A helical valine, set between an aspartate and a glutamate, marked the site on bacterial glutaredoxin that this antibody Fv was modelled to recognise. All structures and outcomes described here were predicted by computation, and none was checked by experiment.

The target sequence was: MRTLEIELFTSPGCPRCARLRTLVDAYAARARSGVHVCVVDVVAELDRAVELGVRATPALVVDGRLVLTGTPTPARLRSLLDERLGRSRGKRE

The starting heavy and light chains were: VH: QVQLQQPGAELVKPGASVKLSCKASGYTFTSSLMHWVKQRPGRGLEWIGRILPKTGNIAYNEKFKSKATLTVDKPSSTAYMALSSLTSADSAVYYCARLLSQTRTDSSYWGQGTTLTVSS VL: QAVVTQESALTTSPGETVTLTCRSSTGAVGDGQYANWVQEKPDHLFTGLIGGTSSRFPGVPARFSGSLIGDKAALTITGGQTEDEAIYFCALVSFDSYVFGGGTKLTVL

Co-folded model of the target and the binder:
């Protein structure tokens, strides 16, 4: 079983980043297994952020692909991550 | 060691265009952002824009969008900035720079600058 | 575009502590921005000092420190040296852009 790799790109003093982090941490805590979350300071990884197409923070990169920018509703975030977690576990595809 | 090599001077006429070069060595050129900065006496420094050589992704300061065009030649590890429709306001020293937003195990590096003189 | 304001000139003496400041016209530094500090010495010699508001680049002497003071970024030189005579630029950095201040000329007498 592969781990869903979630990278949350943030910048200092960013309230929207803090909100998205709370939502992502809650998602990871409710997942039974196979979810890993890493918080990335965008300016420490600016070259990579630009390569991934990140243009603003917060941004969510899942398994090396940009998934969203900004802070979605909890329901939308859960839907996006559940779909990808299902692919990672092989249940749906 | 990191080096950013720029020609020392360019003299051009108003209305012409110029292509300024910046040859990089001592680091992985394709994976690091290259920035360009303008300096005029009494006006401090102005950020022009940056390019990621690997992907060609560019961001410009809005002030320079119609003036500057950033390109790279990956095989030669050379960054270029073309300036168009030159006027005396474009006379300045232009730097290429590897600017870091936060500290890493490496330092930021600046070229020595190209002095551009626009004169009839 | 934001305007970044720095003191135009400051004078200090060897061994003294001096603080340079950097203000943004659009809000507090640190609210979605970092401050970087760059030193310019004669013949266009630029050296990065501080990135991420408070972190020294490798090889930068410990007498240089960066901080936030209220809404401003600050560069403090603790126990200044004669070789610290230079122009110091603040850059406020947002995700994909830099805005430089006008620079502070520091004289060490």
């Amino acid at each position: 079983m592969r781990t869903l790799e979630i990278e949350l790109f943030t910048s200092p003093g960013c309230p929207r980043c803090a909100r998205l982090r709370t939502l992502v941490d809650a998602y990871a805590a409710r997942a039974r297994s196979g979810v890993h979350v890493c918080v990335v300071d965008v300016v420490a990884e600016l070259d990579r952020a630009v390569e991934l197409g990140v243009r603003a923070t917060p941004a969510l990169v899942v398994d090396g692909r940009l998934v969203l920018t900004g802070t979605p509703t909890p329901a939308r975030l859960r839907s996006l991550l559940d779909e990808r977690l299902g692919r990672s576990r092989g249940k749906r595809e | 060691q990191v080096q950013l090599q720029q020609p020392g001077a360019e003299l051009v006429k108003p209305g012409a265009s110029v292509k300024l070069s910046c040859k990089a060595s001592g680091y992985t050129f394709t994976s690091s952002l290259m920035h360009w900065v303008k300096q005029r006496p009494g006006r401090g420094l102005e950020w022009i824009g940056r390019i990621l050589p690997k992907t060609g992704n560019i961001a410009y300061n809005e002030k320079f969008k119609s003036k500057a065009t950033l390109t790279v030649d990956k095989p030669s590890s050379t960054a270029y900035m073309a300036l168009s429709s030159l006027t005396s306001a474009d006379s300045a020293v232009y730097y290429c720079a590897r600017l870091l937003s936060q500290t890493r195990t490496d330092s930021s590096y600046w070229g020595q600058g190209t002095t551009l003189t626009v004169s009839s | 575009q934001a305007v970044v304001t720095q003191e135009s000139a400051l004078t200090t003496s060897p061994g003294e502590t001096v603080t340079l400041t950097c203000r943004s016209s659009t809000g507090a530094v640190g609210d979605g921005q970092y401050a970087n500090w760059v030193q310019e010495k004669p013949d266009h010699l630029f050296t990065g000092l501080i990135g991420g508001t408070s972190s020294r680049f490798p090889g930068v002497p410990a007498r240089f420190s960066g901080s936030l003071i209220g809404d401003k970024a600050a560069l403090t030189i603790t126990g200044g040296q004669t070789e610290d005579e230079a122009i110091y630029f603040c850059a406020l950095v947002s995700f994909d852009s830099y805005v430089f201040g006008g620079g502070t000329k520091l004289t060490v007498l």

Residues were numbered sequentially along each chain. Binder residues are labelled heavy or light, and the others belong to the target. The heavy chain met the helix carrying that valine, V50, along with L46, D47 and E51. The light chain reached the loops bearing P12, V42, V43 and V54 to A56. Each round was compared with the parent sequence, the best design up to that point.

The first round combined heavy R50T and L52I. Both original residues lay against V50, and the leucine also met E51. The variant was predicted to bind worse and could not be placed reliably on the target. Shorter or differently branched side chains may have covered V50 less well.

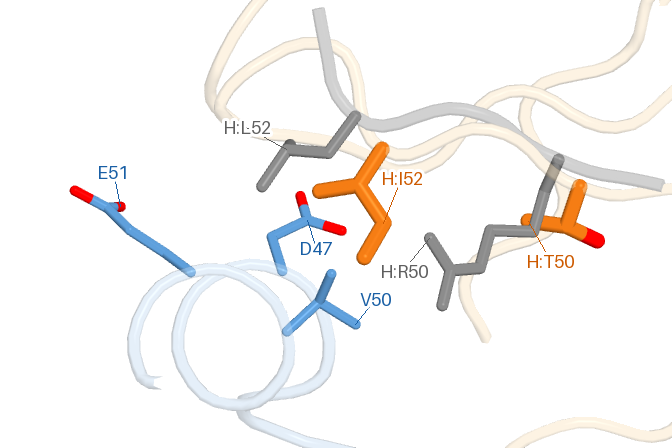
Heavy R50T and L52I (old side chains gray, new orange) overlaid on the parent pose, with target D47, V50 and E51 in blue. In every panel, a dashed line is a polar contact in that particular model; some don't hold up in repeat predictions, and the text doesn't count them.

Round two paired heavy L33I with L52S. Heavy L33 had rested on L46 and V50 and made a backbone hydrogen bond to D47, while heavy L52 covered V50 and E51. Predicted binding was worse, with no dependable pose. A small, polar serine probably replaced leucine poorly over this hydrophobic patch, although the isoleucine may also have contributed.

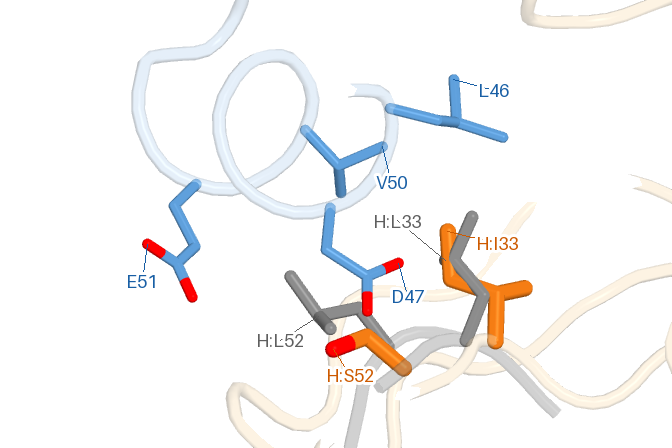
Heavy L33I and L52S near target L46, D47, V50 and E51.

Light D31N and G32L, in round three, altered residues that grazed G13 and, for the glycine, P12. The design was predicted to bind about as well as before and was not kept. The asparagine brushed P12 and the leucine S11, while heavy L33 gained contact with D47 and light D96 formed a salt bridge with R55. The changed residues remained peripheral, which may explain their small effect.

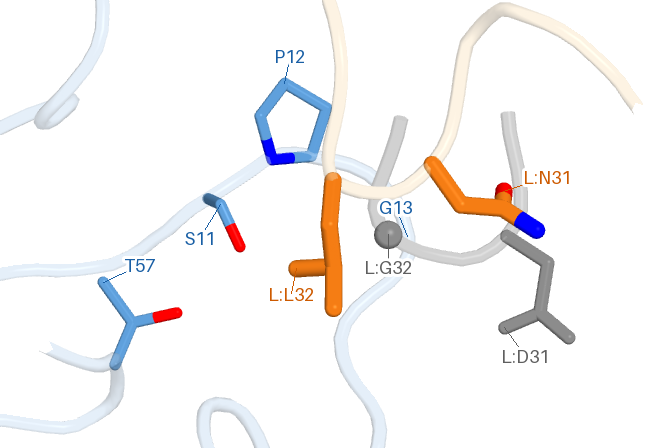
Light D31N and G32L near target S11, P12, G13 and T57.

Round four introduced heavy Q102E and light F95N. The glutamine had leaned on V43, and the phenylalanine had occupied a largely hydrophobic patch formed by V42, L46, A49, V54, R55 and A56. This pair was predicted to bind worse, and its position was uncertain. Losing the ring plausibly left the patch unfilled, and glutamate added charge beside a valine.

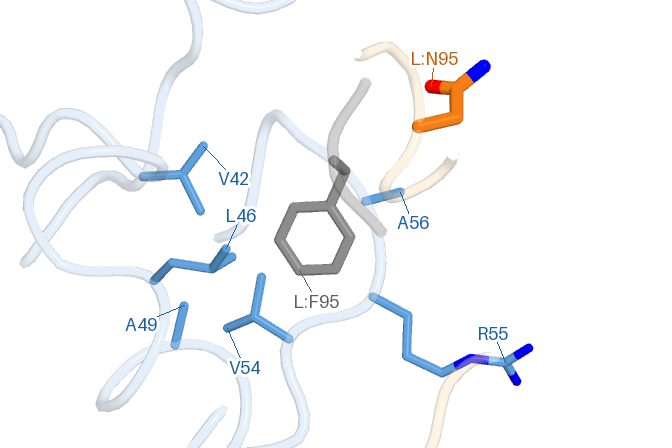
Light F95N overlaid on the parent pose, among target V42, L46, A49, V54, R55 and A56.

In round five, light D31Q, Y34L and F95E replaced the aspartate near G13, the tyrosine on P12 and V43, and the same phenylalanine. Worse binding was predicted, again without a trustworthy pose. Burying a carboxylate among nonpolar groups is costly, making light E95 a likely but unisolated cause.

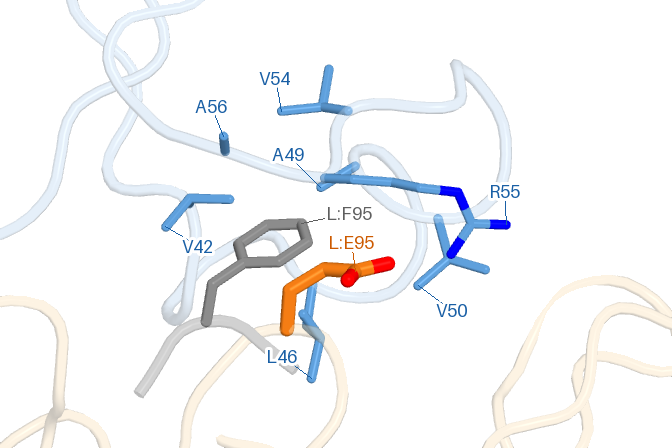
Light F95E among target V42, L46, A49, V50, V54, R55 and A56.

Round six joined heavy L33Y and S101M to light F95N, affecting contacts with the helix, V43 and the hydrophobic patch, respectively. The result was predicted to bind worse, and no clear arrangement emerged. The larger heavy-chain residues may have crowded the interface, or light N95 may have been too small and polar.

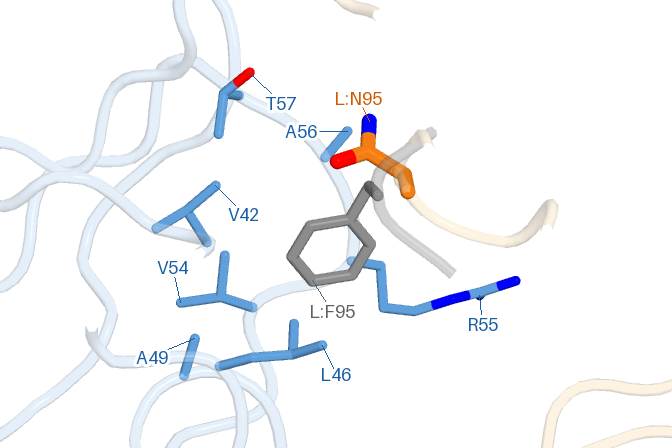
Light F95N overlaid on the parent pose, near target V42, L46, A49 and V54 to T57.

Heavy N57H and light D31Y followed in round seven, where the asparagine had contacted V50 and the aspartate had skimmed G13. This design was predicted to bind better and became the parent sequence. Heavy H57 retained V50 and reached R55, to which it hydrogen-bonded, while light Y31 settled against G13. Light Y34 gained D41 and heavy L33 gained D47, although heavy R50 loosened from V50. Either new ring could have helped by extending the contact surface.

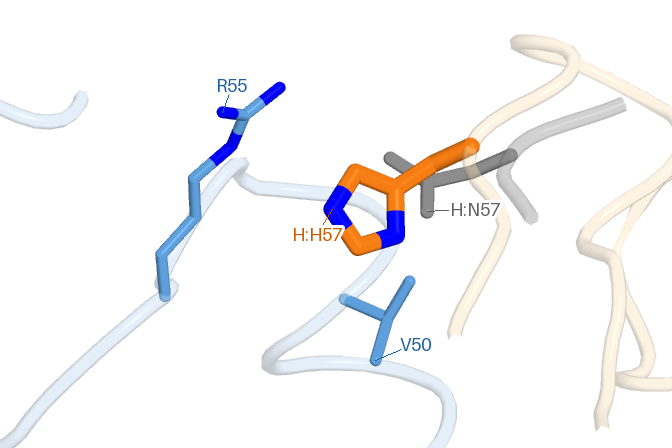
Heavy N57H beside target V50 and R55.

Round eight combined heavy S31D with light Y31Q, S94F and F95D. The heavy serine had lain just within reach of D47 and E51, light Y31 on G13, light S94 near V43, and light F95 in its patch. Predicted binding was far worse, and the pose was unresolved. One new aspartate probably faced an acidic helix and the other a nonpolar surface, both unfavourable settings.

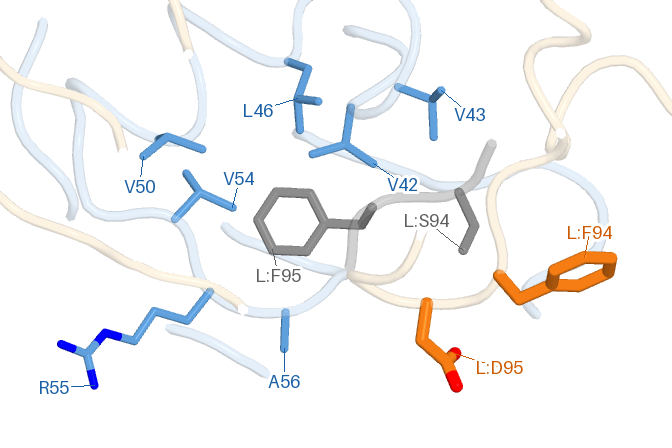
Light S94F and F95D overlaid on the parent pose, near target V42, V43, L46, V50 and V54 to A56.

Round nine made heavy S32K with light Y31D, Y34K and F95I. Heavy S32 had grazed D47. Light Y31 had met G13, light Y34 had touched V43 and hydrogen-bonded to D41, and light F95 had spanned V42, L46, V50, V54 and R55. The combination was predicted to bind better and was carried forward. Light K34 formed a salt bridge with D41 while lying along P12 and V43. Light I95 contacted V42 and V54 to A56, and light V93 gained V43. Heavy K32 and the restored light D31 stayed marginal. The likeliest reading was that a charge pair had been added while the patch stayed covered by a nonpolar residue.

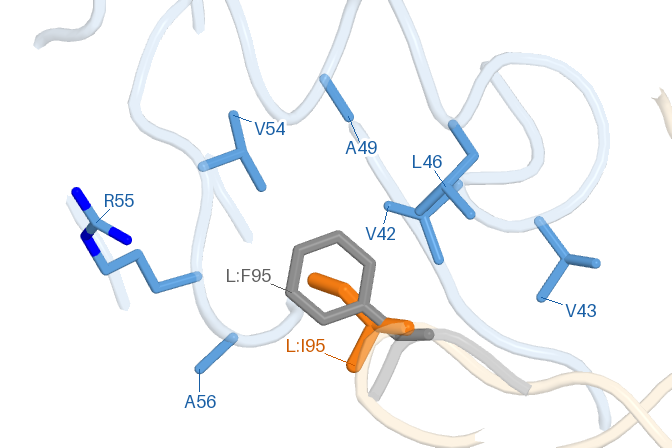
Light F95I among target V42, V43, L46, A49, V54, R55 and A56.

Heavy R50W and light I95F made up round ten. The arginine had only skirted L46 and V50, whereas the isoleucine sat on V42 and V54 to A56. The variant was predicted to bind worse. Tryptophan lay against V50, and phenylalanine regained L46 but lost A56. Two bulky rings may have fitted poorly together, though the contacts did not show which was responsible.

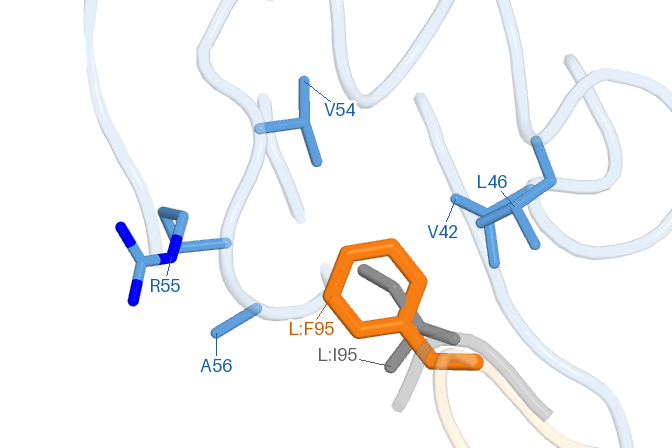
Light I95F among target V42, L46, V54, R55 and A56.

Round eleven tested light Q33N alone, shortening a side chain that lightly touched P12. Better binding was predicted, and the change entered the parent sequence. The asparagine touched P12 just as lightly, so the contacts did not explain the gain.

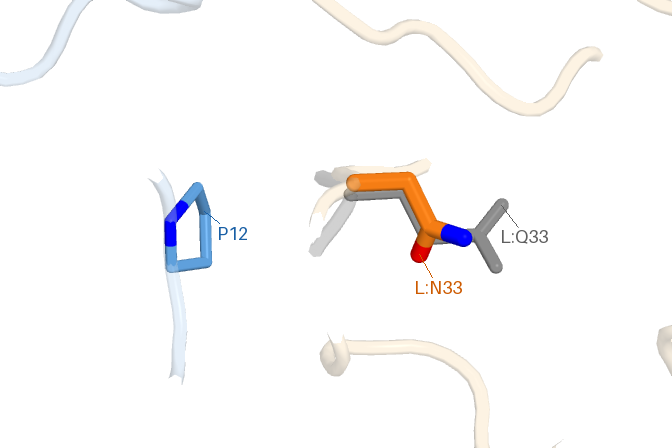
Light Q33N beside target P12.

In round twelve, heavy L33N and L52F replaced the leucines covering L46, D47 and V50, and V50 and E51, respectively. The pair was predicted to bind worse. Asparagine kept the backbone hydrogen bond to D47 and added another, but gave up the nonpolar contacts. Phenylalanine spread across D47, V50 and E51. Heavy K32, R50 and S101 gained contacts, while light I95 lost A56. These additions apparently did not compensate for losing leucine against L46 and V50.

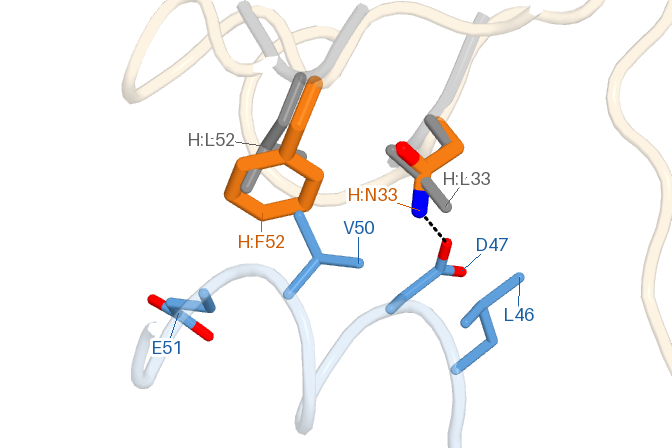
Heavy L33N and L52F near target L46, D47, V50 and E51.

Light K34Y, alone in round thirteen, removed the lysine that paired with D41 and lay on P12 and V43. The reversion was predicted to bind worse. Tyrosine preserved the P12 and V43 contacts but not the salt bridge, and heavy H57 exchanged its R55 contact for a hydrogen bond to the V50 backbone. This isolated comparison favoured lysine, most plausibly for its charge.

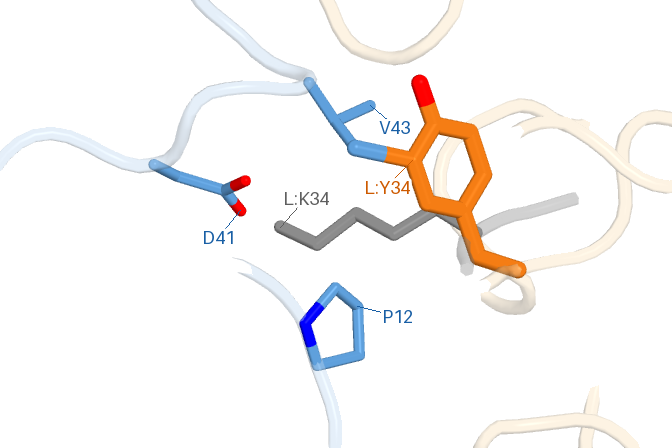
Light K34Y beside target P12, D41 and V43.

Round fourteen brought heavy L100I together with light D96I and Y98W. The leucine had grazed D47, and neither light residue had contacted the target consistently. The design was predicted to bind better and replaced the parent sequence. Heavy I100 made no stable contact, while light I96 and W98 brushed R55 and L46, respectively. Heavy S101, however, now met L46 and hydrogen-bonded to the V43 backbone, although light I95 lost A56. The benefit may have been indirect, arising from a shift in the CDR3 loops.

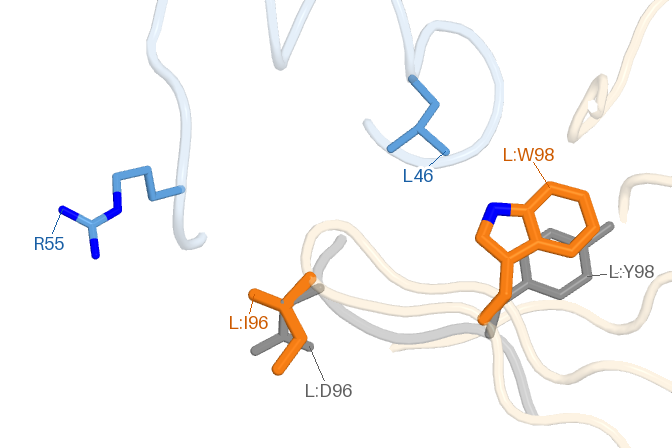
Light D96I and Y98W near target L46 and R55.

Round fifteen combined heavy L52P with light S94H and I95L. Heavy L52 had covered V50 and E51, light S94 had skimmed V43 and L46, and light I95 had contacted V42, V54 and R55. Binding was predicted to be far worse. Light L95 added L46 and A56, and light H94 only grazed L46, but heavy P52 lost steady contact and heavy H57 no longer rested on V50. Proline may have distorted CDR-H2 and uncovered the helix.

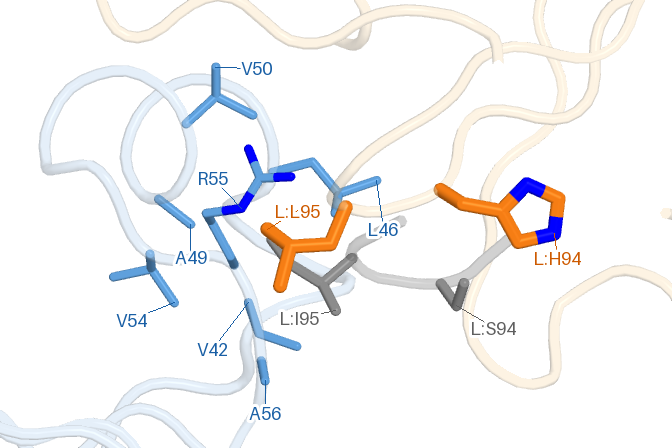
Light S94H and I95L near target V42, L46, A49, V50 and V54 to A56.

The best design was that of round fourteen, which had a confidently modelled interface and was predicted to bind far better than the start. It retained heavy S32K, N57H and L100I, and light Q33N, Y34K, F95I, D96I and Y98W.

Its sequence was: VH: QVQLQQPGAELVKPGASVKLSCKASGYTFTSKLMHWVKQRPGRGLEWIGRILPKTGHIAYNEKFKSKATLTVDKPSSTAYMALSSLTSADSAVYYCARLISQTRTDSSYWGQGTTLTVSS VL: QAVVTQESALTTSPGETVTLTCRSSTGAVGDGNKANWVQEKPDHLFTGLIGGTSSRFPGVPARFSGSLIGDKAALTITGGQTEDEAIYFCALVSIISWVFGGGTKLTVL

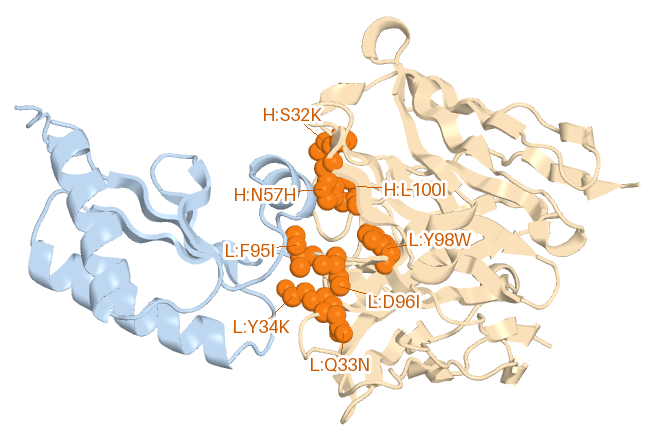
The final complex, with the target pale blue, the binder pale orange and side chains differing from the start as orange spheres.

Overall, the predictions favoured nonpolar cover of the target's hydrophobic surfaces, with positive charges at the acidic edges. Leucines at heavy 33 and 52, supported by heavy H57, covered the helix around V50, while heavy K54 paired with E51. A small hydrogen-bonding residue at heavy 101 suited the V43 backbone, and light G32 bonded backbone to backbone with P12. Light 34 was best as lysine, which could lie along P12 and V43 and reach D41. Light 95 favoured a hydrophobic side chain, isoleucine in the best design, against V42, V54 and R55. The predictions argued against polar or acidic residues at light 95 and against replacing either heavy-chain leucine, although those changes were only ever tested alongside others.